# Reshaping a nanobody against a bacterial YCII-related protein

The starting design was a nanobody (VHH) modelled against a bacterial YCII-related domain-containing protein.

Target sequence: MLVICYSAKAQESKETKKLQFVYTLKLIPRLLDDKNWAQSDNEAVSAHFKQLKTYLSEGKLVMAGRTLNSDESQFGIVVLEVNSEAEARTIMENDAAVKAGIMTAQLLPFYTALIRKTE

Starting nanobody: QVQLQESGGGLVQAGGSLRLSCAVSGSTFGLISLDWYRQAPGKQRELVASLTVTGTTKYADSVKGRFTITRDNAKNTVYLQMNSLKPEDTAVYYCHARERGWFNPAKNNHYWGQGTQVTVSS

In silico complex, binder last:
């Protein structure tokens, strides 16, 4: 005799909460001068961008962009949609440019009030 | 990678007009400028017109007042309107783009089209 004892409704009713966070990105001062970029700096930025593309494909990235100015006020943003602040912070702390120490980052809760639909 | 495809070249009589088109695709990091260069046989390639992403234009002295560079962002296309053509405008015309890096410098991110021949008969 087979007794099956499992709950198909171990109701941890996880309403999947999709929360948004933004993390800012700023280059360290050394890299505001184009002449100071080493190959390792470029590799870190490349790895960082690959991570963002992966998050985009996973549905975790809402958008990423940067300002186009070249002075010290330049910054980037990464807007995430994830299940928790802890997840967002892990993503930011594992960002290859942040880990390499070539960008600093700050995580903030975020709300997208308006966004243009794409076709 | 940025890809550039020119069209609209051909044979035209002196005093005539021609419009070149360059379809632009594949930019991930955004463009700094879109430009037209030309190269006549036996001569160095020279800048003809430049258009920055902010809308600033620059022209070679030899074409000022006759050539106009414009961009249609919706179509990702840059144009060179060439009026009052002269035989000395005969050249292969190249579309050129500078692409910025994501955060890294874009100084060596230059892309070239295949070129389109413009021949101005006297």
């Amino acid at each position: 005799m087979l007794v099956i004892c499992y709950s198909a409704k171990a109701q941890e009713s996880k309403e999947t909460k999709k929360l948004q966070f933004v993390y800012t990105l700023k280059l360290i001062p050394r890299l505001l001068d184009d002449k100071n970029w080493a190959q390792s700096d470029n590799e870190a930025v490349s790895a960082h961008f690959k991570q963002l593309k992966t998050y985009l494909s996973e549905g975790k990235l809402v958008m990423a962009g940067r300002t186009l100015n070249s002075d010290e006020s330049q910054f980037g943003i990464v807007v995430l949609e994830v299940n928790s602040e802890a997840e967002a912070r892990t993503i930011m702390e594992n960002d290859a440019a942040v880990k390499a120490g070539i960008m600093t980052a700050q995580l903030l809760p975020f709300y997208t009030a308006l966004i243009r639909k794409t076709e | 990678q940025v890809q550039l495809q020119e069209s609209g070249g051909g044979l035209v009589q002196a005093g005539g007009s021609l419009r070149l088109s360059c379809a632009v695709s594949g930019s991930t990091f955004g463009l700094i400028s879109l430009d037209w260069y030309r190269q006549a046989p036996g001569k160095q390639r020279e800048l003809v017109a430049s258009l920055t992403v902010t809308g600033t234009t620059k022209y070679a002295d030899s074409v000022k007042g006759r050539f106009t560079i414009t961009r249609d962002n919706a179509k990702n296309t840059v144009y060179l309107q060439m009026n009052s053509l002269k035989p000395e405008d005969t050249a292969v015309y190249y579309c050129h783009a500078r692409e910025r890096g994501w955060f890294n410098p874009a100084k060596n991110n230059h892309y070239w089209g295949q070129g389109t021949q413009v021949t101005v008969s006297s």

The nanobody sat on the target through its CDR3 loop (numbering is sequential along each chain). Its Trp102 lay against target His48, Phe49, Ala64, Gly65 and Arg66, with a hydrogen bond to His48 and a backbone hydrogen bond to Arg66. Binder Phe103 met target Leu25, Leu27, Arg66, Gly76 and Met103. Binder Arg100 rested on target Leu68, near the like charge of Arg66, while binder Asn104 and Pro105 leaned on target Trp37.

All structures and binding effects here were computed, not measured. Each candidate added mutations to the baseline, the best nanobody so far.

## 1. F103A+N104T+P105Y

Binder Phe103 had occupied the patch around target Leu27 and Met103, with its two loop neighbours against target Trp37. The candidate was a much poorer predicted binder and could not be placed reliably. Losing the phenyl ring may have emptied that hydrophobic patch, though no mutation was isolated.

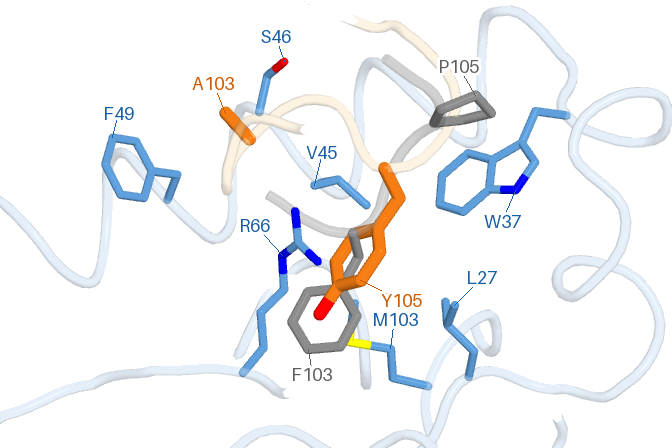
P105Y and F103A (old side chains gray, new ones orange) are shown with target residues in blue, including Leu27, Trp37 and Met103. In every panel, a dashed line is a polar contact in that particular model; the text goes by what most predictions agree on, which may be fewer bonds.

## 2. T28R+W102Y+K107N

Of these binder residues, only Trp102 had steady contacts, including its bond to target His48. The candidate came out behind in the prediction. Its pose was uncertain, but tyrosine may have been unable to match tryptophan's broad surface and hydrogen-bond geometry.

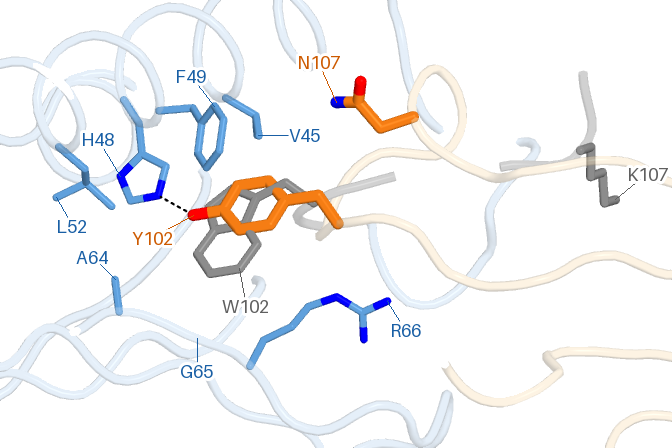
W102Y and K107N are shown with target Val45, His48, Phe49 and Arg66.

## 3. S33I+N104G

Binder Ser33 had no steady partner, while Asn104 touched target Trp37. The pair was expected to help and entered the baseline.

Ile33 made no steady contact either, and Gly104 only grazed target Trp37. However, binder Arg100 gained a hydrogen bond to the target's Leu68 backbone, and binder Trp102 reached target Leu25 and Leu52. Glycine's flexibility may have let the loop settle, although S33I could also have contributed.

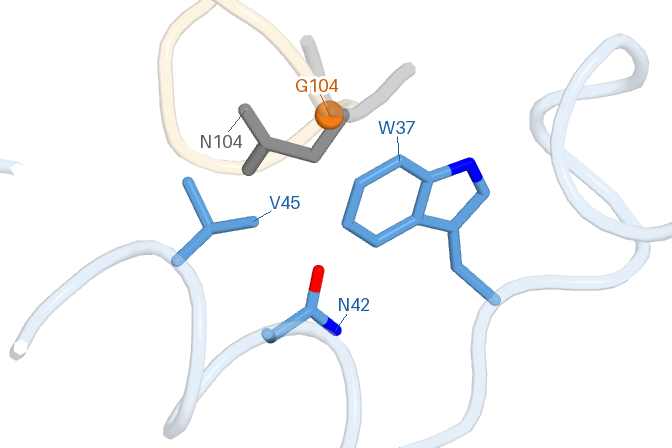
N104G is shown with target Trp37, Asn42 and Val45.

## 4. R100S+G104L+P105I

Binder Arg100 had hydrogen-bonded to target Leu68 and Ser70; binder Gly104 and Pro105 lay by target Trp37. The prediction put this candidate far behind, with no dependable pose. Removing arginine's bonds, or the glycine and proline that probably shaped the turn, could explain it.

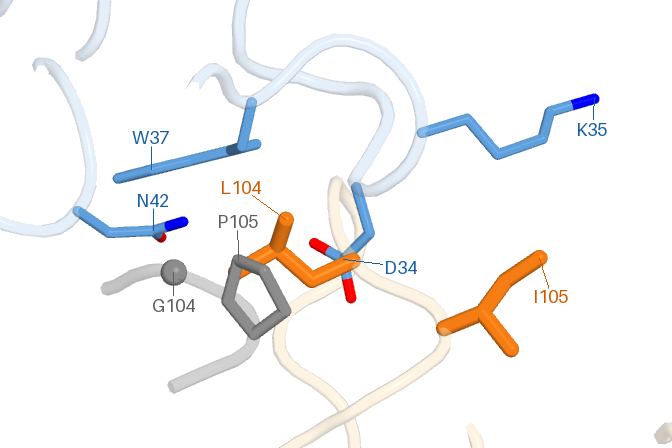
P105I and G104L are laid onto the baseline's pose beside target Asp34, Lys35, Trp37 and Asn42.

## 5. G101R+F103Q+P105L+A106F

Binder Gly101 and Ala106 had brushed target Arg66 and Asn42, respectively. Binder Phe103 covered the hydrophobic patch, and Pro105 met target Asp34 and Trp37. A far poorer predicted binder resulted. No convincing placement emerged, and putting polar glutamine on a greasy surface was one of several plausible causes.

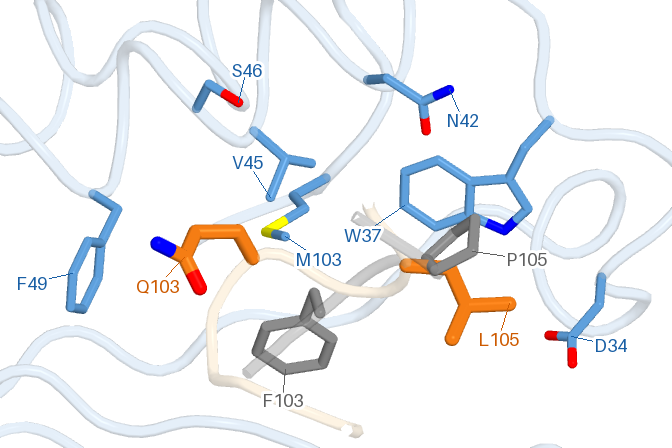
F103Q and P105L are shown with target Asp34, Trp37, Phe49 and Met103.

## 6. L31I+R98K+E99K

None of these binder residues had touched the target consistently. The candidate came out ahead in the prediction, and all three mutations were kept.

Binder Lys98 formed a salt bridge with target Asp34, while binder Ile31 and Lys99 found no steady partners. Binder Phe29 and Lys107 picked up contacts, although Trp102 and Phe103 lost target Leu25, and Trp102 also lost target Leu52. Charge pairing may have helped, but its share was not isolated.

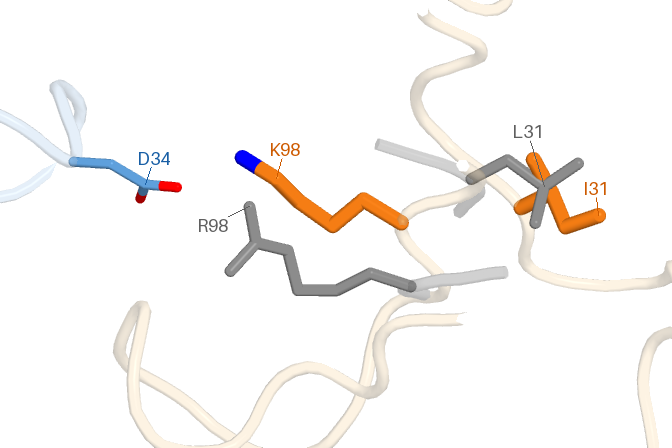
R98K and L31I are shown with target Asp34.

## 7. F29S+G101E+K107S+N109K

In the binder, Phe29 had touched target Leu68, Gly101 had grazed target Arg66, and Lys107 had met target Val45; Asn109 had no steady partner. This was a better predicted binder and became the baseline.

None of the new residues made steady contact. Binder Ile32 took over at target Leu68, and the binder's Lys98 salt bridge disappeared. These contacts did not explain the gain.

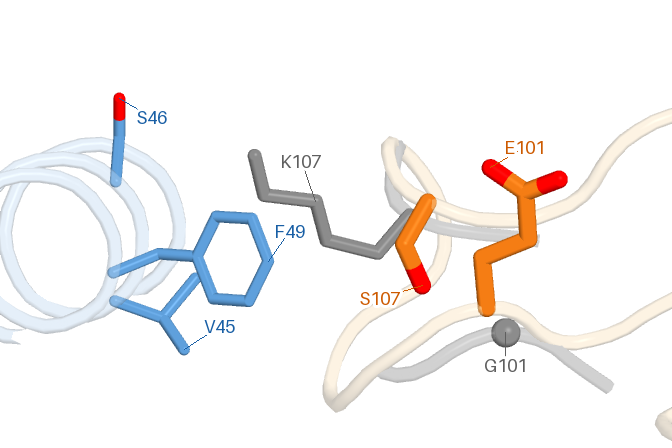
K107S and G101E are shown with target Val45, Ser46 and Phe49.

## 8. G30P+F103M+G104M

Binder Gly30 had skimmed target Leu68, Gly104 had skimmed target Asp34 and Trp37, and Phe103 had covered the hydrophobic patch. Together the mutations were expected to hurt.

Binder Pro30 met target Leu68, binder Met104 reached target Trp37, Val45 and Ser46, and binder Glu101 paired with target Lys53. Yet the methionine replacing Phe103 missed target Gly76, and binder Ile32 left target Leu68. The added contacts perhaps could not repay the lost ring and backbone freedom.

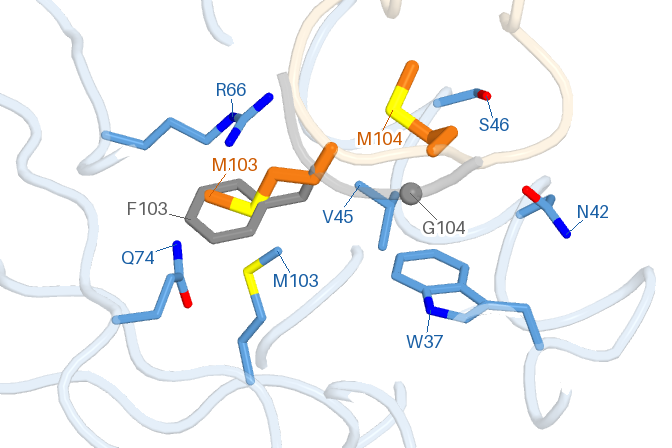
F103M and G104M are shown with target Trp37, Val45, Arg66 and Met103.

## 9. I32T+R100K+F103I+P105S

Binder Ile32 had rested on target Leu68, and Arg100 by now formed a salt bridge with target Asp34. Binder Phe103 lay on the hydrophobic patch, and Pro105 on target Asp34 and Trp37. The candidate was a poorer predicted binder.

Binder Lys100 kept the bridge, Ser105 hydrogen-bonded to target Asn42, and Ile103 gained target Trp37 and Val45 but lost Gly76. Binder Thr32 hardly reached target Leu68. A looser hydrophobic fit may have outweighed the new bonds.

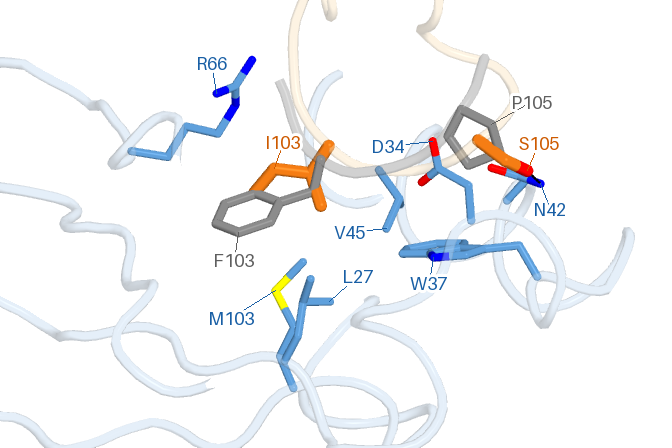
F103I and P105S are shown with target Leu27, Trp37, Asn42 and Met103.

## 10. G30I+W102V+G104D+P105V

Both binder glycines had made only glancing contact, whereas Trp102 was bonded to target His48 and Pro105 rested on target Trp37. The mutations were expected to hurt greatly. The pose was unresolved, though shrinking the tryptophan was a likely contributor.

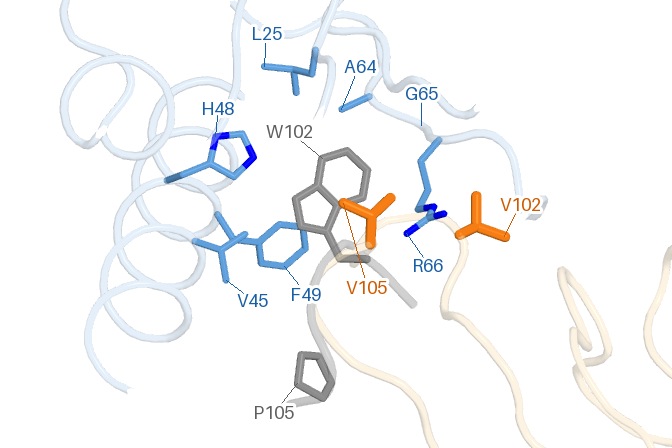
W102V and P105V are overlaid on the baseline's pose with target His48, Phe49 and Arg66.

## 11. I32T+P105H

Binder Ile32 had contacted target Leu68, and Pro105 had sat against target Asp34 and Trp37. This pair fell far behind in the prediction.

Binder Thr32 still reached target Leu68, but His105 only brushed target Asp34, Trp37 and Asn42. That suggested histidine was a poor substitute for proline's compact, rigid ring, without clearing I32T.

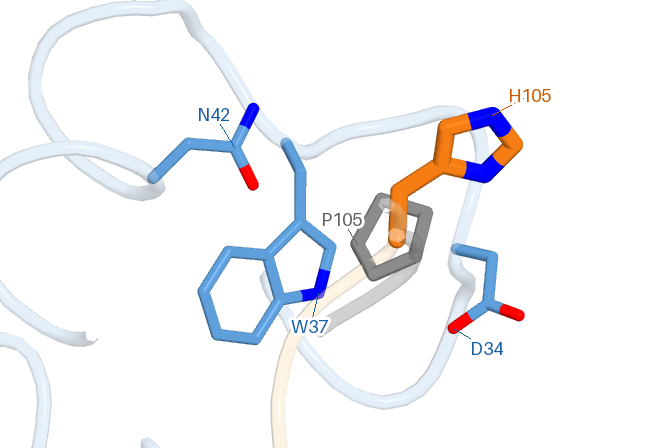
P105H is shown with target Asp34, Trp37 and Asn42.

## 12. G30W+W102V

Binder Gly30 had grazed target Leu68, while Trp102 spanned target His48, Phe49 and the strand from Ala64 to Arg66. The result was a much poorer predicted binder.

Binder Val102 touched only target Val45 and Phe49, losing both hydrogen bonds, and Trp30 scarcely met target Leu68. Valine was probably too short to link the target's helix and strand.

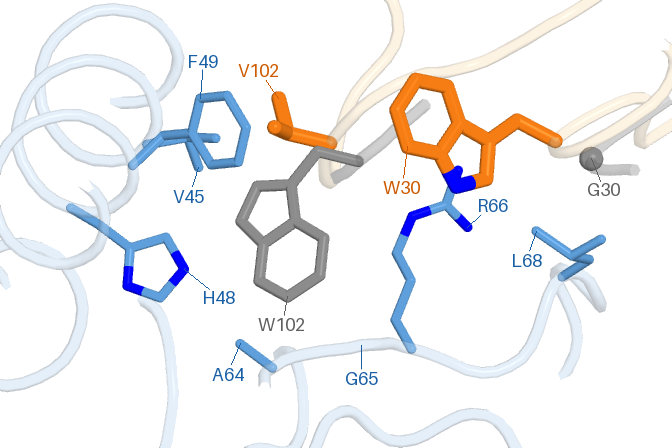
W102V and G30W are shown with target Val45, His48, Phe49, Arg66 and Leu68.

## 13. G30E+R100K

Binder Gly30 had lain at the edge of target Leu68, and Arg100 had paired with target Asp34 while resting on Arg66. In the prediction, the candidate came out far behind.

Binder Lys100 kept arginine's partners, and Glu30 remained marginal, so the contacts left the drop unexplained. An acid beside the target's hydrophobic Leu68, or the loss of arginine's flat guanidinium group, may have been costly.

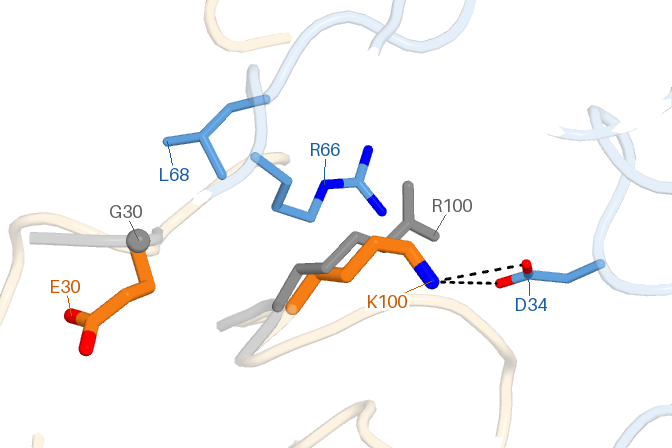
R100K and G30E are shown with target Asp34, Arg66 and Leu68.

## 14. R100Y+G104D

Binder Arg100 had bridged to target Asp34, and Gly104 had lightly touched target Asp34 and Trp37. Replacing them was expected to hurt severely.

Binder Tyr100 hydrogen-bonded to target Arg66, leaving binder Lys98 to pair with target Asp34. Binder Asp104 pressed against target Trp37, Asn42 and Val45. Partly burying a charge there, restricting the turn or losing arginine could each have contributed.

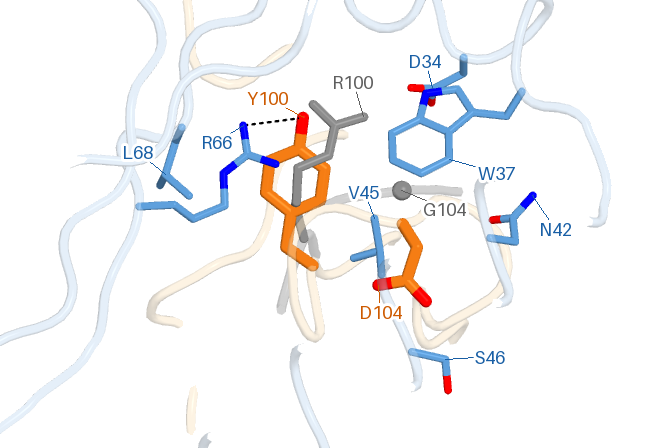
R100Y and G104D are shown with target Asp34, Trp37, Val45 and Arg66.

## 15. G30D+R100K

Binder Gly30 had skimmed target Leu68, while Arg100 engaged target Asp34 and Arg66. This candidate was a far poorer predicted binder.

Here binder Lys100 lay on target Leu68 without a salt bridge, and binder Asp30 had no steady partner. Binder Ile32 lost target Leu68, and Pro105 lost target Asp34, suggesting that both loops had shifted unfavorably.

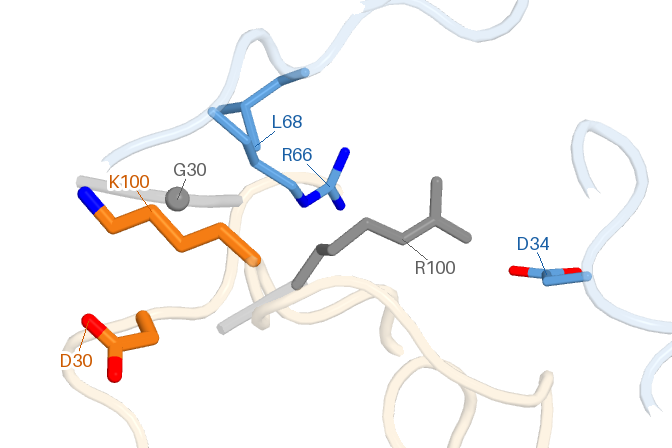
R100K and G30D are shown with target Asp34, Arg66 and Leu68.

## 16. R100Y+F103L

Binder Arg100 had held target Asp34 and Arg66, and Phe103 had covered target Leu27, Arg66, Gly76 and Met103. The prediction left this pair far behind the baseline.

Binder Tyr100 kept only target Arg66, and Leu103 lost target Leu27 and Gly76. Although binder Lys98 regained its salt bridge, this apparently could not offset losing the arginine and the phenyl ring.

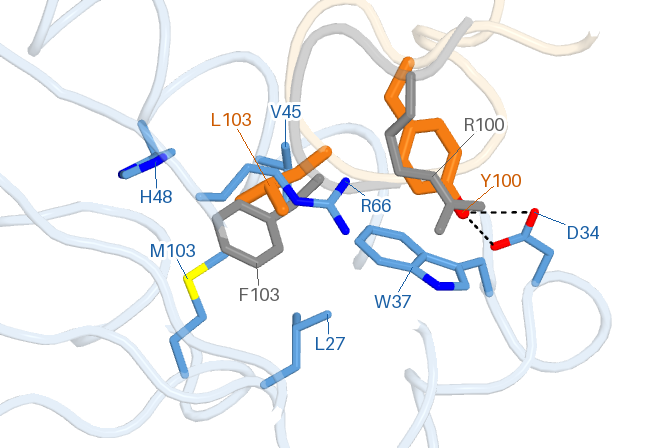
F103L and R100Y are shown with target Leu27, Asp34, Arg66 and Met103.

## The resulting design and what the target wants

Candidate 7 was the best overall, a far better predicted binder than the start, with a confidently modelled interface. It carried F29S+L31I+S33I+R98K+E99K+G101E+N104G+K107S+N109K.

Final nanobody: QVQLQESGGGLVQAGGSLRLSCAVSGSTSGIIILDWYRQAPGKQRELVASLTVTGTTKYADSVKGRFTITRDNAKNTVYLQMNSLKPEDTAVYYCHAKKREWFGPASNKHYWGQGTQVTVSS

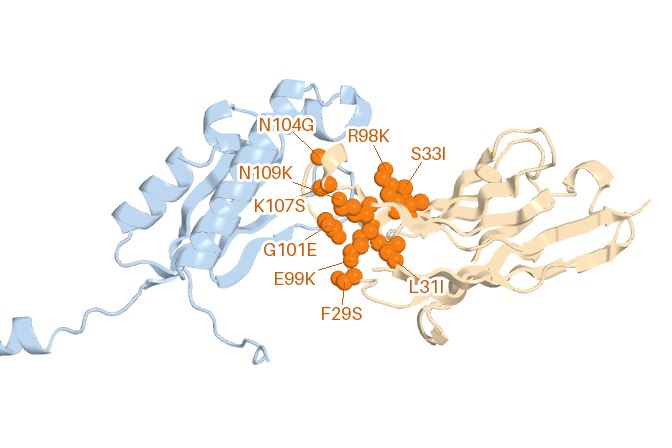
The final complex is shown with the target pale blue, the binder pale orange and side chains differing from the start as orange spheres.

None of the mutated residues held a steady target contact in the end, so the gains may have come from how the loops presented existing side chains. Mutations always came in groups, which makes each positional preference an inference.

The predictions favor an aromatic pair in the binder's CDR3: Trp102 to span target His48, Phe49 and the Ala64 to Arg66 strand, and Phe103 to cover target Leu27, Gly76 and Met103. Around it they favor binder Arg100 for pairing with target Asp34, a flexible Gly104 followed by a compact Pro105 against target Trp37, and a hydrophobic side chain such as Ile32 on target Leu68.

They disfavor smaller or more polar replacements for the aromatics, lysine or tyrosine at binder position 100, and added bulk or acidity at positions 30 and 104. Every candidate that replaced binder Arg100, Trp102, Phe103 or Pro105 came out behind, even when it gained contacts, so the predictions favor keeping that core and varying its surroundings.